A helical minibinder for a nucleoside diphosphate kinase regulator

The target is a nucleoside diphosphate kinase regulator from the Parcubacteria group. Its site spans strands, loops and helices, and mixes hydrophobic side chains with polar and charged ones.

Target sequence: MNTIYITKNDYEKLMSLINEKSSYDEHDKNLLAELGRATIVASQEIPNDVITMNSLVIFSDTQSGNQLEYWLVFPEDADITQKKISIFSPIGCALLGYKIGDLIEVDIPGGKKKLKVEKILHQPEAEGNYE

The starting binder has 89 residues and meets the site mainly through helix 3, with some help from helix 1.

Starting sequence: GEEEFEENLKRLFSIFEKLLEEIYENIKDLSKEEVEKRLNEAIKRFLKIIRENSESEEEYKKAYKTASLTISIYYTEIILEYEYAKKKQ

Every structure here is predicted, and every binding outcome is inferred from those predictions rather than measured. Each design edits the best binder so far, called the baseline.

The first design changes Thr66 to Glu in helix 3, where the threonine rests against target Asn66 and makes a backbone hydrogen bond to it. Binding is predicted to be far looser than the baseline's, so the edit is dropped. The hydrogen bond survives but the packing does not, and a negative charge may be unwelcome here.

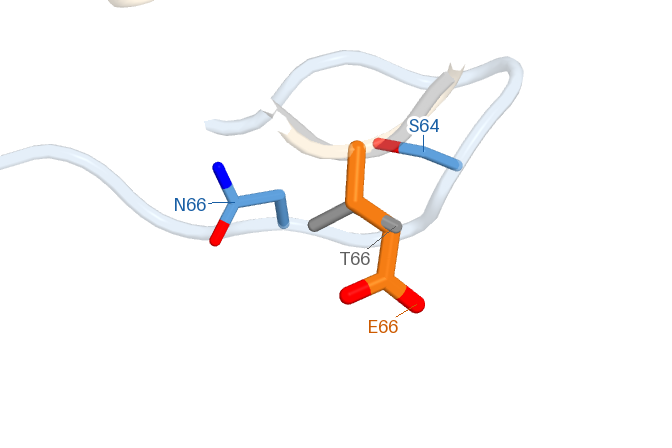
Thr66 to Glu beside target Ser64 and Asn66, with the old side chain gray, the new one orange and target residues blue. These views use one predicted model apiece and draw its polar contacts as dashes; the text follows the consensus of the predictions, so the two can differ.

A turn along the helix, Thr70 to Asn replaces a residue that grazes target Asn66, Leu68 and Tyr70. The model suggests that this greatly hinders recognition, and the baseline stays. The asparagine finds no steady partner and binder Leu69 loses target Lys113, perhaps because the helix sits differently.

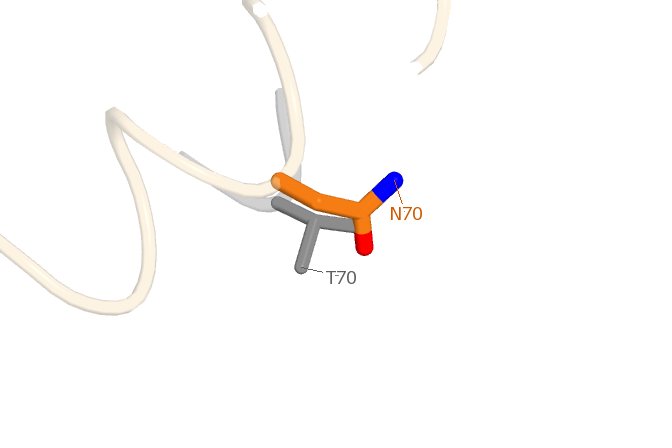
Thr70 to Asn, with the old binder laid onto the new pose and no target residue close enough to draw.

Ser72 to Tyr enlarges a helix 3 residue that touches target Ile108 and hydrogen-bonds to the backbone of target Pro109. This looks like a better binder in the prediction and becomes the baseline. The ring gives up that bond but lies against target Pro90, Ile91, Ile108 and Pro109. Aromatic faces pack well on prolines, and this one probably covers a nonpolar patch too broad for serine.

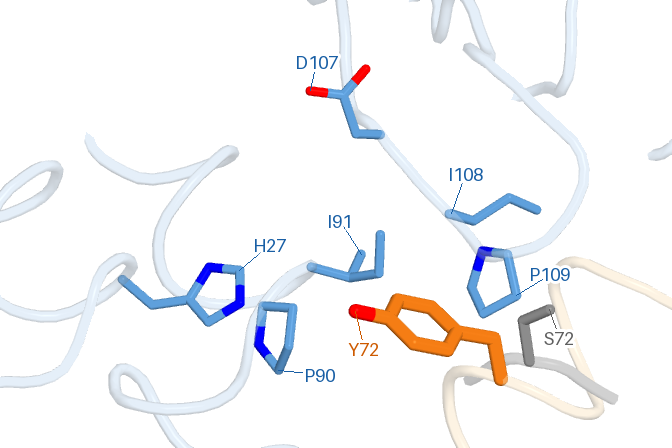
Ser72 to Tyr among target Pro90, Ile91, Ile108 and Pro109.

Leu69 to Lys, Glu77 to Gly and Glu81 to Val come together in helix 3. Leu69 contacts target Leu68 and Ile91, Glu77 target Ile80 and Ile85, and Glu81 target Ala78 and Asp79; both glutamates also hydrogen-bond to target backbone. The expected effect is much weaker binding, and none is kept. The binder cannot be placed reliably. A lysine among hydrophobic residues is a plausible cause, though the edits are not separated.

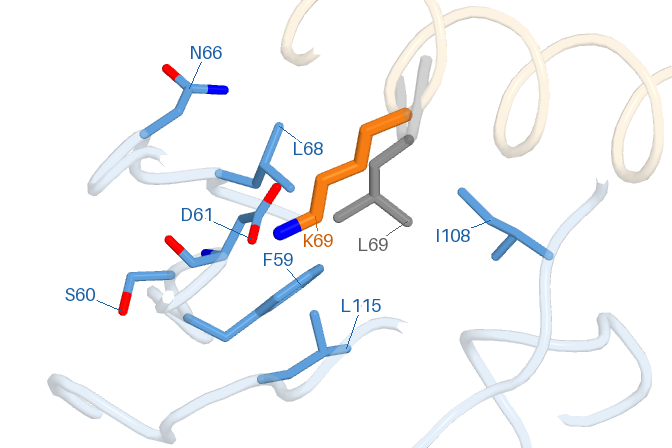
Leu69 to Lys, laid onto the earlier pose, near target Phe59, Leu68 and Ile108.

The next design combines Ser68 to Asp, Thr70 to Asn and Glu77 to Gly. Ser68 brushes target Ile108 and Lys113, Thr70 still makes only glancing contacts, and Glu77 hydrogen-bonds to the backbone of target Ser86. Predicted binding is tighter, and all three join Tyr72 in the baseline.

Asp68 touches target Ile108 and forms a salt bridge with target Lys113, despite the like charge of target Asp61 nearby. Asn70 meets target Leu68 and hydrogen-bonds to target Tyr70, while Gly77 has no stable contact. The new polar pairs may outweigh the lost glutamate, but no edit can take the credit alone. Asn70 fared badly by itself, so its effect seems to depend on its neighbours.

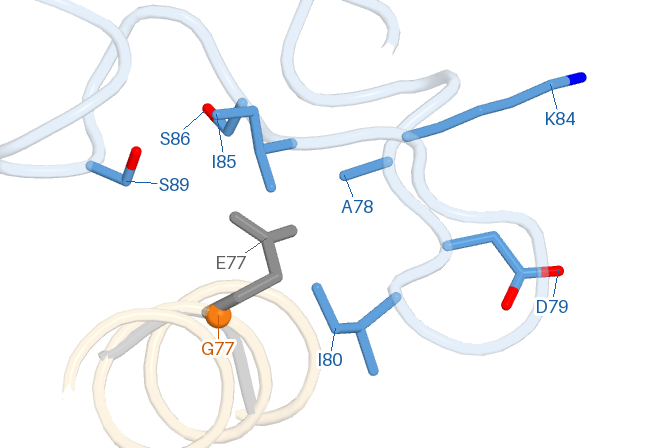
Glu77 to Gly near target Ile80, Ile85, Ser86 and Ser89.

Tyr74 to Met removes a helix 3 ring lying against target Tyr70 and Ile80. The model suggests that recognition is about unchanged, so the tyrosine stays. Methionine keeps the contact with target Ile80, which may be all this position needs.

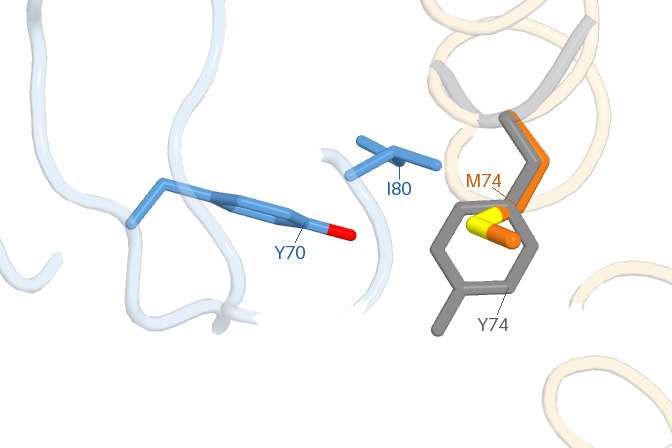
Tyr74 to Met beside target Tyr70 and Ile80.

Its neighbour is changed next, Ile73 to Gln, where the isoleucine sits against target Tyr70 and Ile91. As modelled, this looks like a far worse binder, and it is set aside. No dependable pose emerges, probably because an amide is costly to bury on this hydrophobic surface.

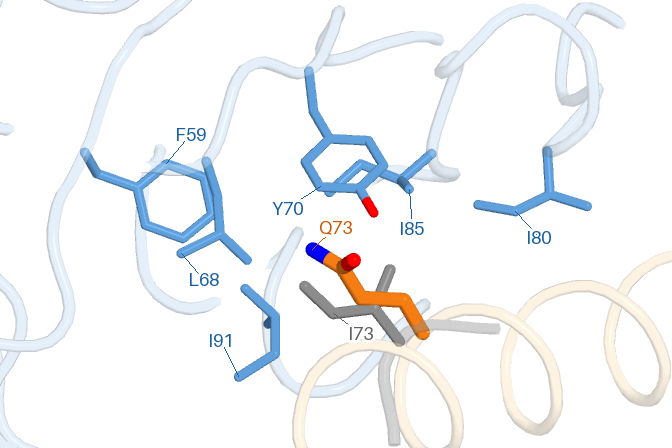
Ile73 to Gln, laid onto the earlier pose, near target Phe59, Tyr70 and Ile91.

Tyr72 to Val shrinks the side chain spanning target Pro90, Ile91, Ile108 and Pro109. Binding is expected to weaken, and Tyr72 is retained. Valine reaches only target Ile108, and binder Asn70 loses its hydrogen bond. Being hydrophobic is apparently not enough here without the ring's breadth.

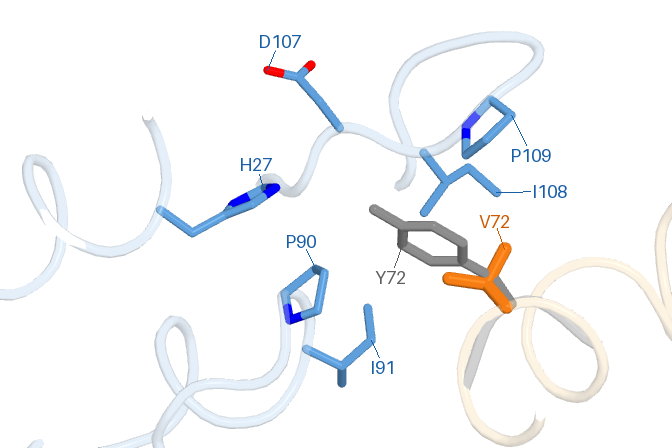
Tyr72 to Val among target Pro90, Ile91, Ile108 and Pro109.

Ile73 to Glu returns to the residue facing target Tyr70 and Ile91. The binder is predicted to be far looser, and the baseline holds. As with glutamine, the model finds no convincing placement; stripping water from a carboxylate is likely too expensive here.

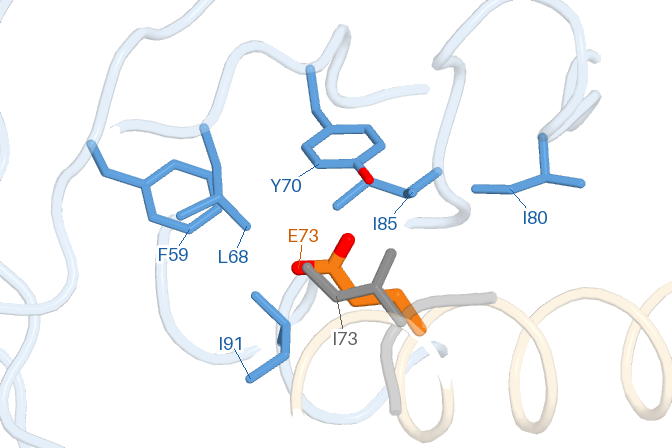
Ile73 to Glu, laid onto the earlier pose, near target Phe59, Tyr70 and Ile91.

Phe5 to Ala in helix 1 accompanies Thr76 to Ile and Leu80 to Ile in helix 3. Phe5 skims target Asn66, Thr76 touches target Pro90, and Leu80 target Ser89. The model suggests much poorer recognition, and the edits are discarded. Both isoleucines keep those partners, Ala5 has none, and binder Asp68 slips off target Ile108. The contacts do not explain so large a drop.

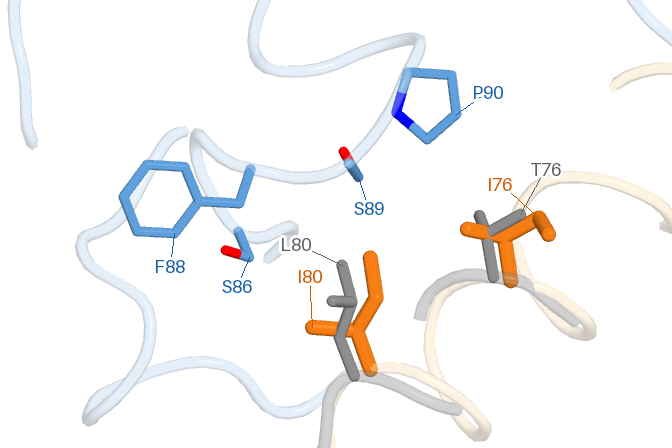
Leu80 to Ile and Thr76 to Ile near target Phe88, Ser89 and Pro90.

Ser14 to Glu and Tyr24 to Lys alter helix 1 residues with no steady contact in the baseline, while Thr66 to Ile alters one that grazes target Ser64 and Asn66. The modelled binder looks neither better nor worse, so the baseline stands. Lys24 forms a salt bridge with target Asp79, Ile66 leans on target Asn66, and Glu14 stays free. A peripheral salt bridge may earn little because water competes for both charges.

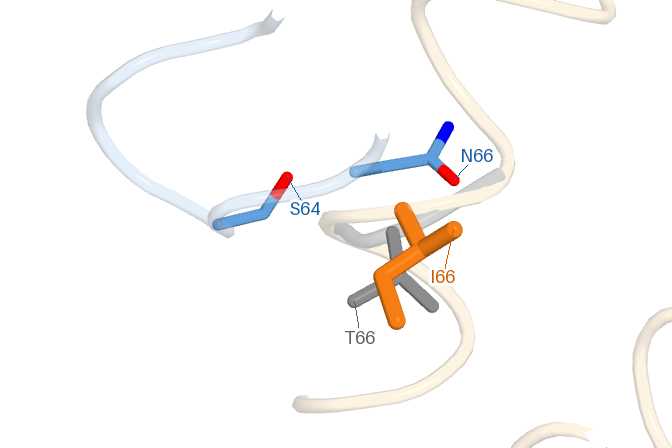
Thr66 to Ile beside target Ser64 and Asn66.

Another design makes Phe13 to Lys, Lys65 to His and Asp68 to Lys. Phe13 in helix 1 touches target Thr81, while Lys65 and Asp68 hold target Lys113 by a backbone hydrogen bond and a salt bridge respectively. The computed effect is weaker binding, and nothing is carried forward. Lys13 hydrogen-bonds to target Asn66 and His65 keeps the backbone bond. Lys68 still touches target Ile108 but loses the salt bridge, which may contribute to the decline.

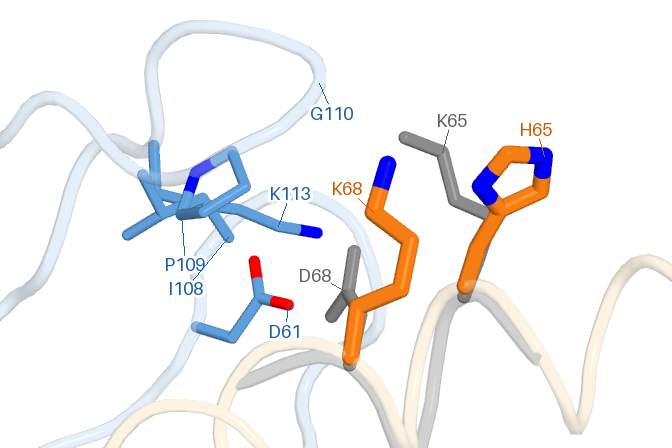
Asp68 to Lys and Lys65 to His near target Asp61, Ile108 and Lys113.

Phe5 to Trp, Leu69 to Ala and Tyr72 to Met change a residue at the edge of target Asn66 and two that share target Ile91. Predicted binding is far looser, leaving the baseline in place. There is no trustworthy pose to inspect, but lost packing at binder positions 69 and 72 is a reasonable guess.

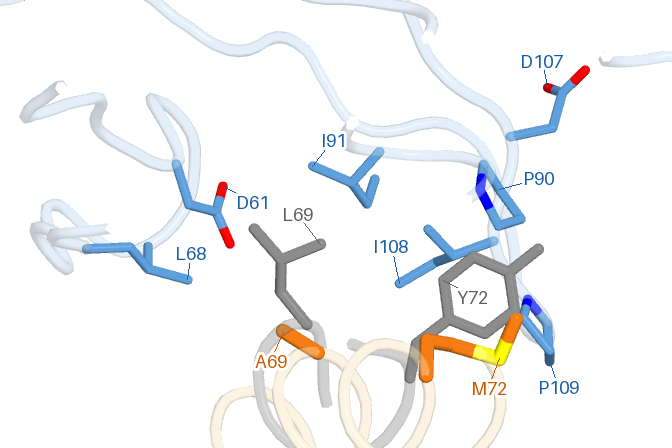
Tyr72 to Met and Leu69 to Ala, laid onto the earlier pose, near target Leu68, Pro90, Ile91 and Ile108.

Phe5 to His, Asp68 to Trp and Asn70 to Tyr replace the residues that respectively skim target Asn66, pair with target Lys113 and hydrogen-bond to target Tyr70. The model suggests that recognition suffers greatly, and none is kept. His5 has no lasting contact, Trp68 lies on target Pro109, and the new tyrosine scarcely meets the target. Added bulk seems a poor substitute for the two polar interactions.

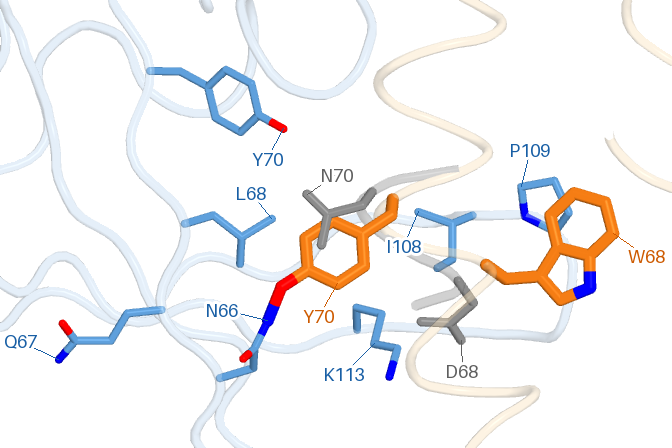
Asp68 to Trp and Asn70 to Tyr near target Leu68, Tyr70, Pro109 and Lys113.

Tyr72 to Gln, Ile73 to Phe and Tyr84 to Phe alter two residues on target Ile91 and one, farther along helix 3, on target Pro75 and Glu76. This looks like a much worse binder in the prediction and is dropped. No reliable complex results. Losing the ring at 72 or crowding position 73 could each be responsible.

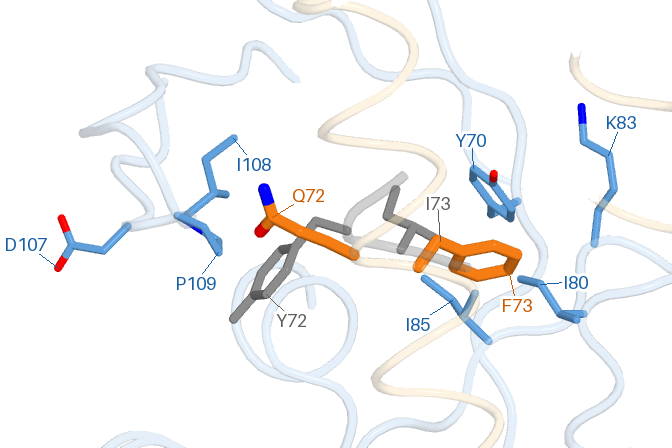
Tyr72 to Gln and Ile73 to Phe, laid onto the earlier pose, near target Tyr70, Ile85, Ile108 and Pro109.

Leu69 to Ala, now alone, shortens the side chain touching target Leu68 and Ile91. Binding is expected to become much weaker, so leucine stays. The model again cannot settle on a pose, which suggests that this leucine is an anchor whose space a methyl group cannot fill.

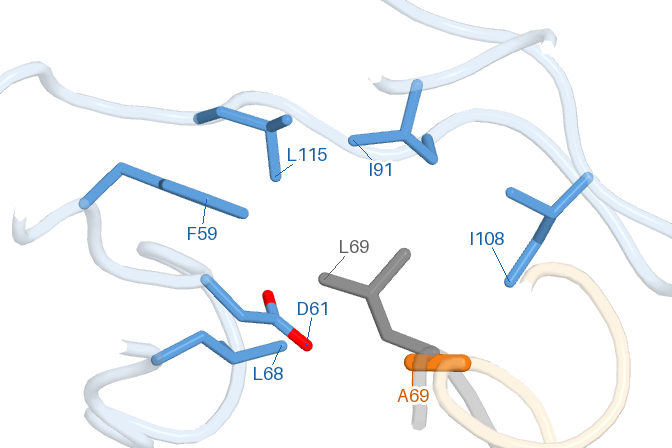
Leu69 to Ala, laid onto the earlier pose, near target Phe59, Leu68 and Ile91.

Thr66 to Met lengthens the residue brushing target Ser64 and Asn66. Predicted binding is on par with the baseline, which is retained. Methionine only grazes target Asn66, consistent with an edge position that tolerates uncharged replacements.

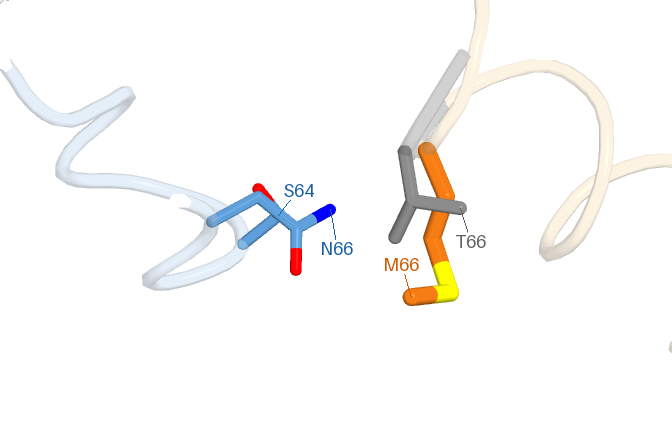
Thr66 to Met beside target Ser64 and Asn66.

Leu69 to Met, Tyr72 to Leu and Leu80 to His change two residues on target Ile91 and one on target Ser89. The model suggests that they strongly hinder recognition, and the baseline remains. Met69 touches target Leu68 and Lys113, Leu72 only target Ile108, and His80 target Phe88 and Ser89. Neither Met69 nor Leu72 reaches target Ile91, a likely cost, although the blame cannot be divided among the edits.

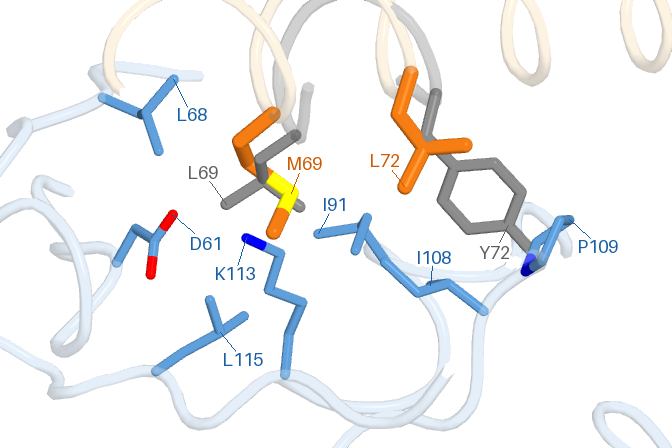
Leu69 to Met and Tyr72 to Leu near target Leu68, Ile91, Ile108 and Lys113.

The best design overall is the fifth, carrying Ser68 to Asp, Thr70 to Asn, Ser72 to Tyr and Glu77 to Gly. It is predicted to bind far better than the start, with a confidently modelled interface.

Final sequence: GEEEFEENLKRLFSIFEKLLEEIYENIKDLSKEEVEKRLNEAIKRFLKIIRENSESEEEYKKAYKTADLNIYIYYTGIILEYEYAKKKQ

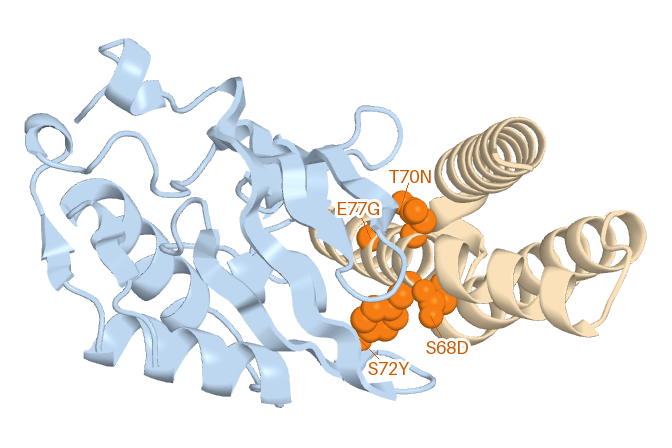
The final complex, with the target pale blue, the binder pale orange and side chains that differ from the start as orange spheres.

The predictions favor a helix 3 with a hydrophobic centre gathered on target Ile91: leucine at binder position 69, isoleucine at 73, and a broad tyrosine ring at 72 reaching target Pro90 and Pro109. Beside it they favor an acid at 68 for target Lys113 and an amide at 70 for target Tyr70, though these improved the design only as a set with Gly77. Binder Thr76, Leu80, Glu81 and Tyr84 extend the interface but were never edited alone. Position 74 accepts methionine, and 66 accepts methionine or isoleucine, without predicted gain. The predictions argue against polar side chains at 73, shortening 69, replacing the ring at 72 and placing glutamate at 66, and more tentatively against giving up the salt bridge at 68.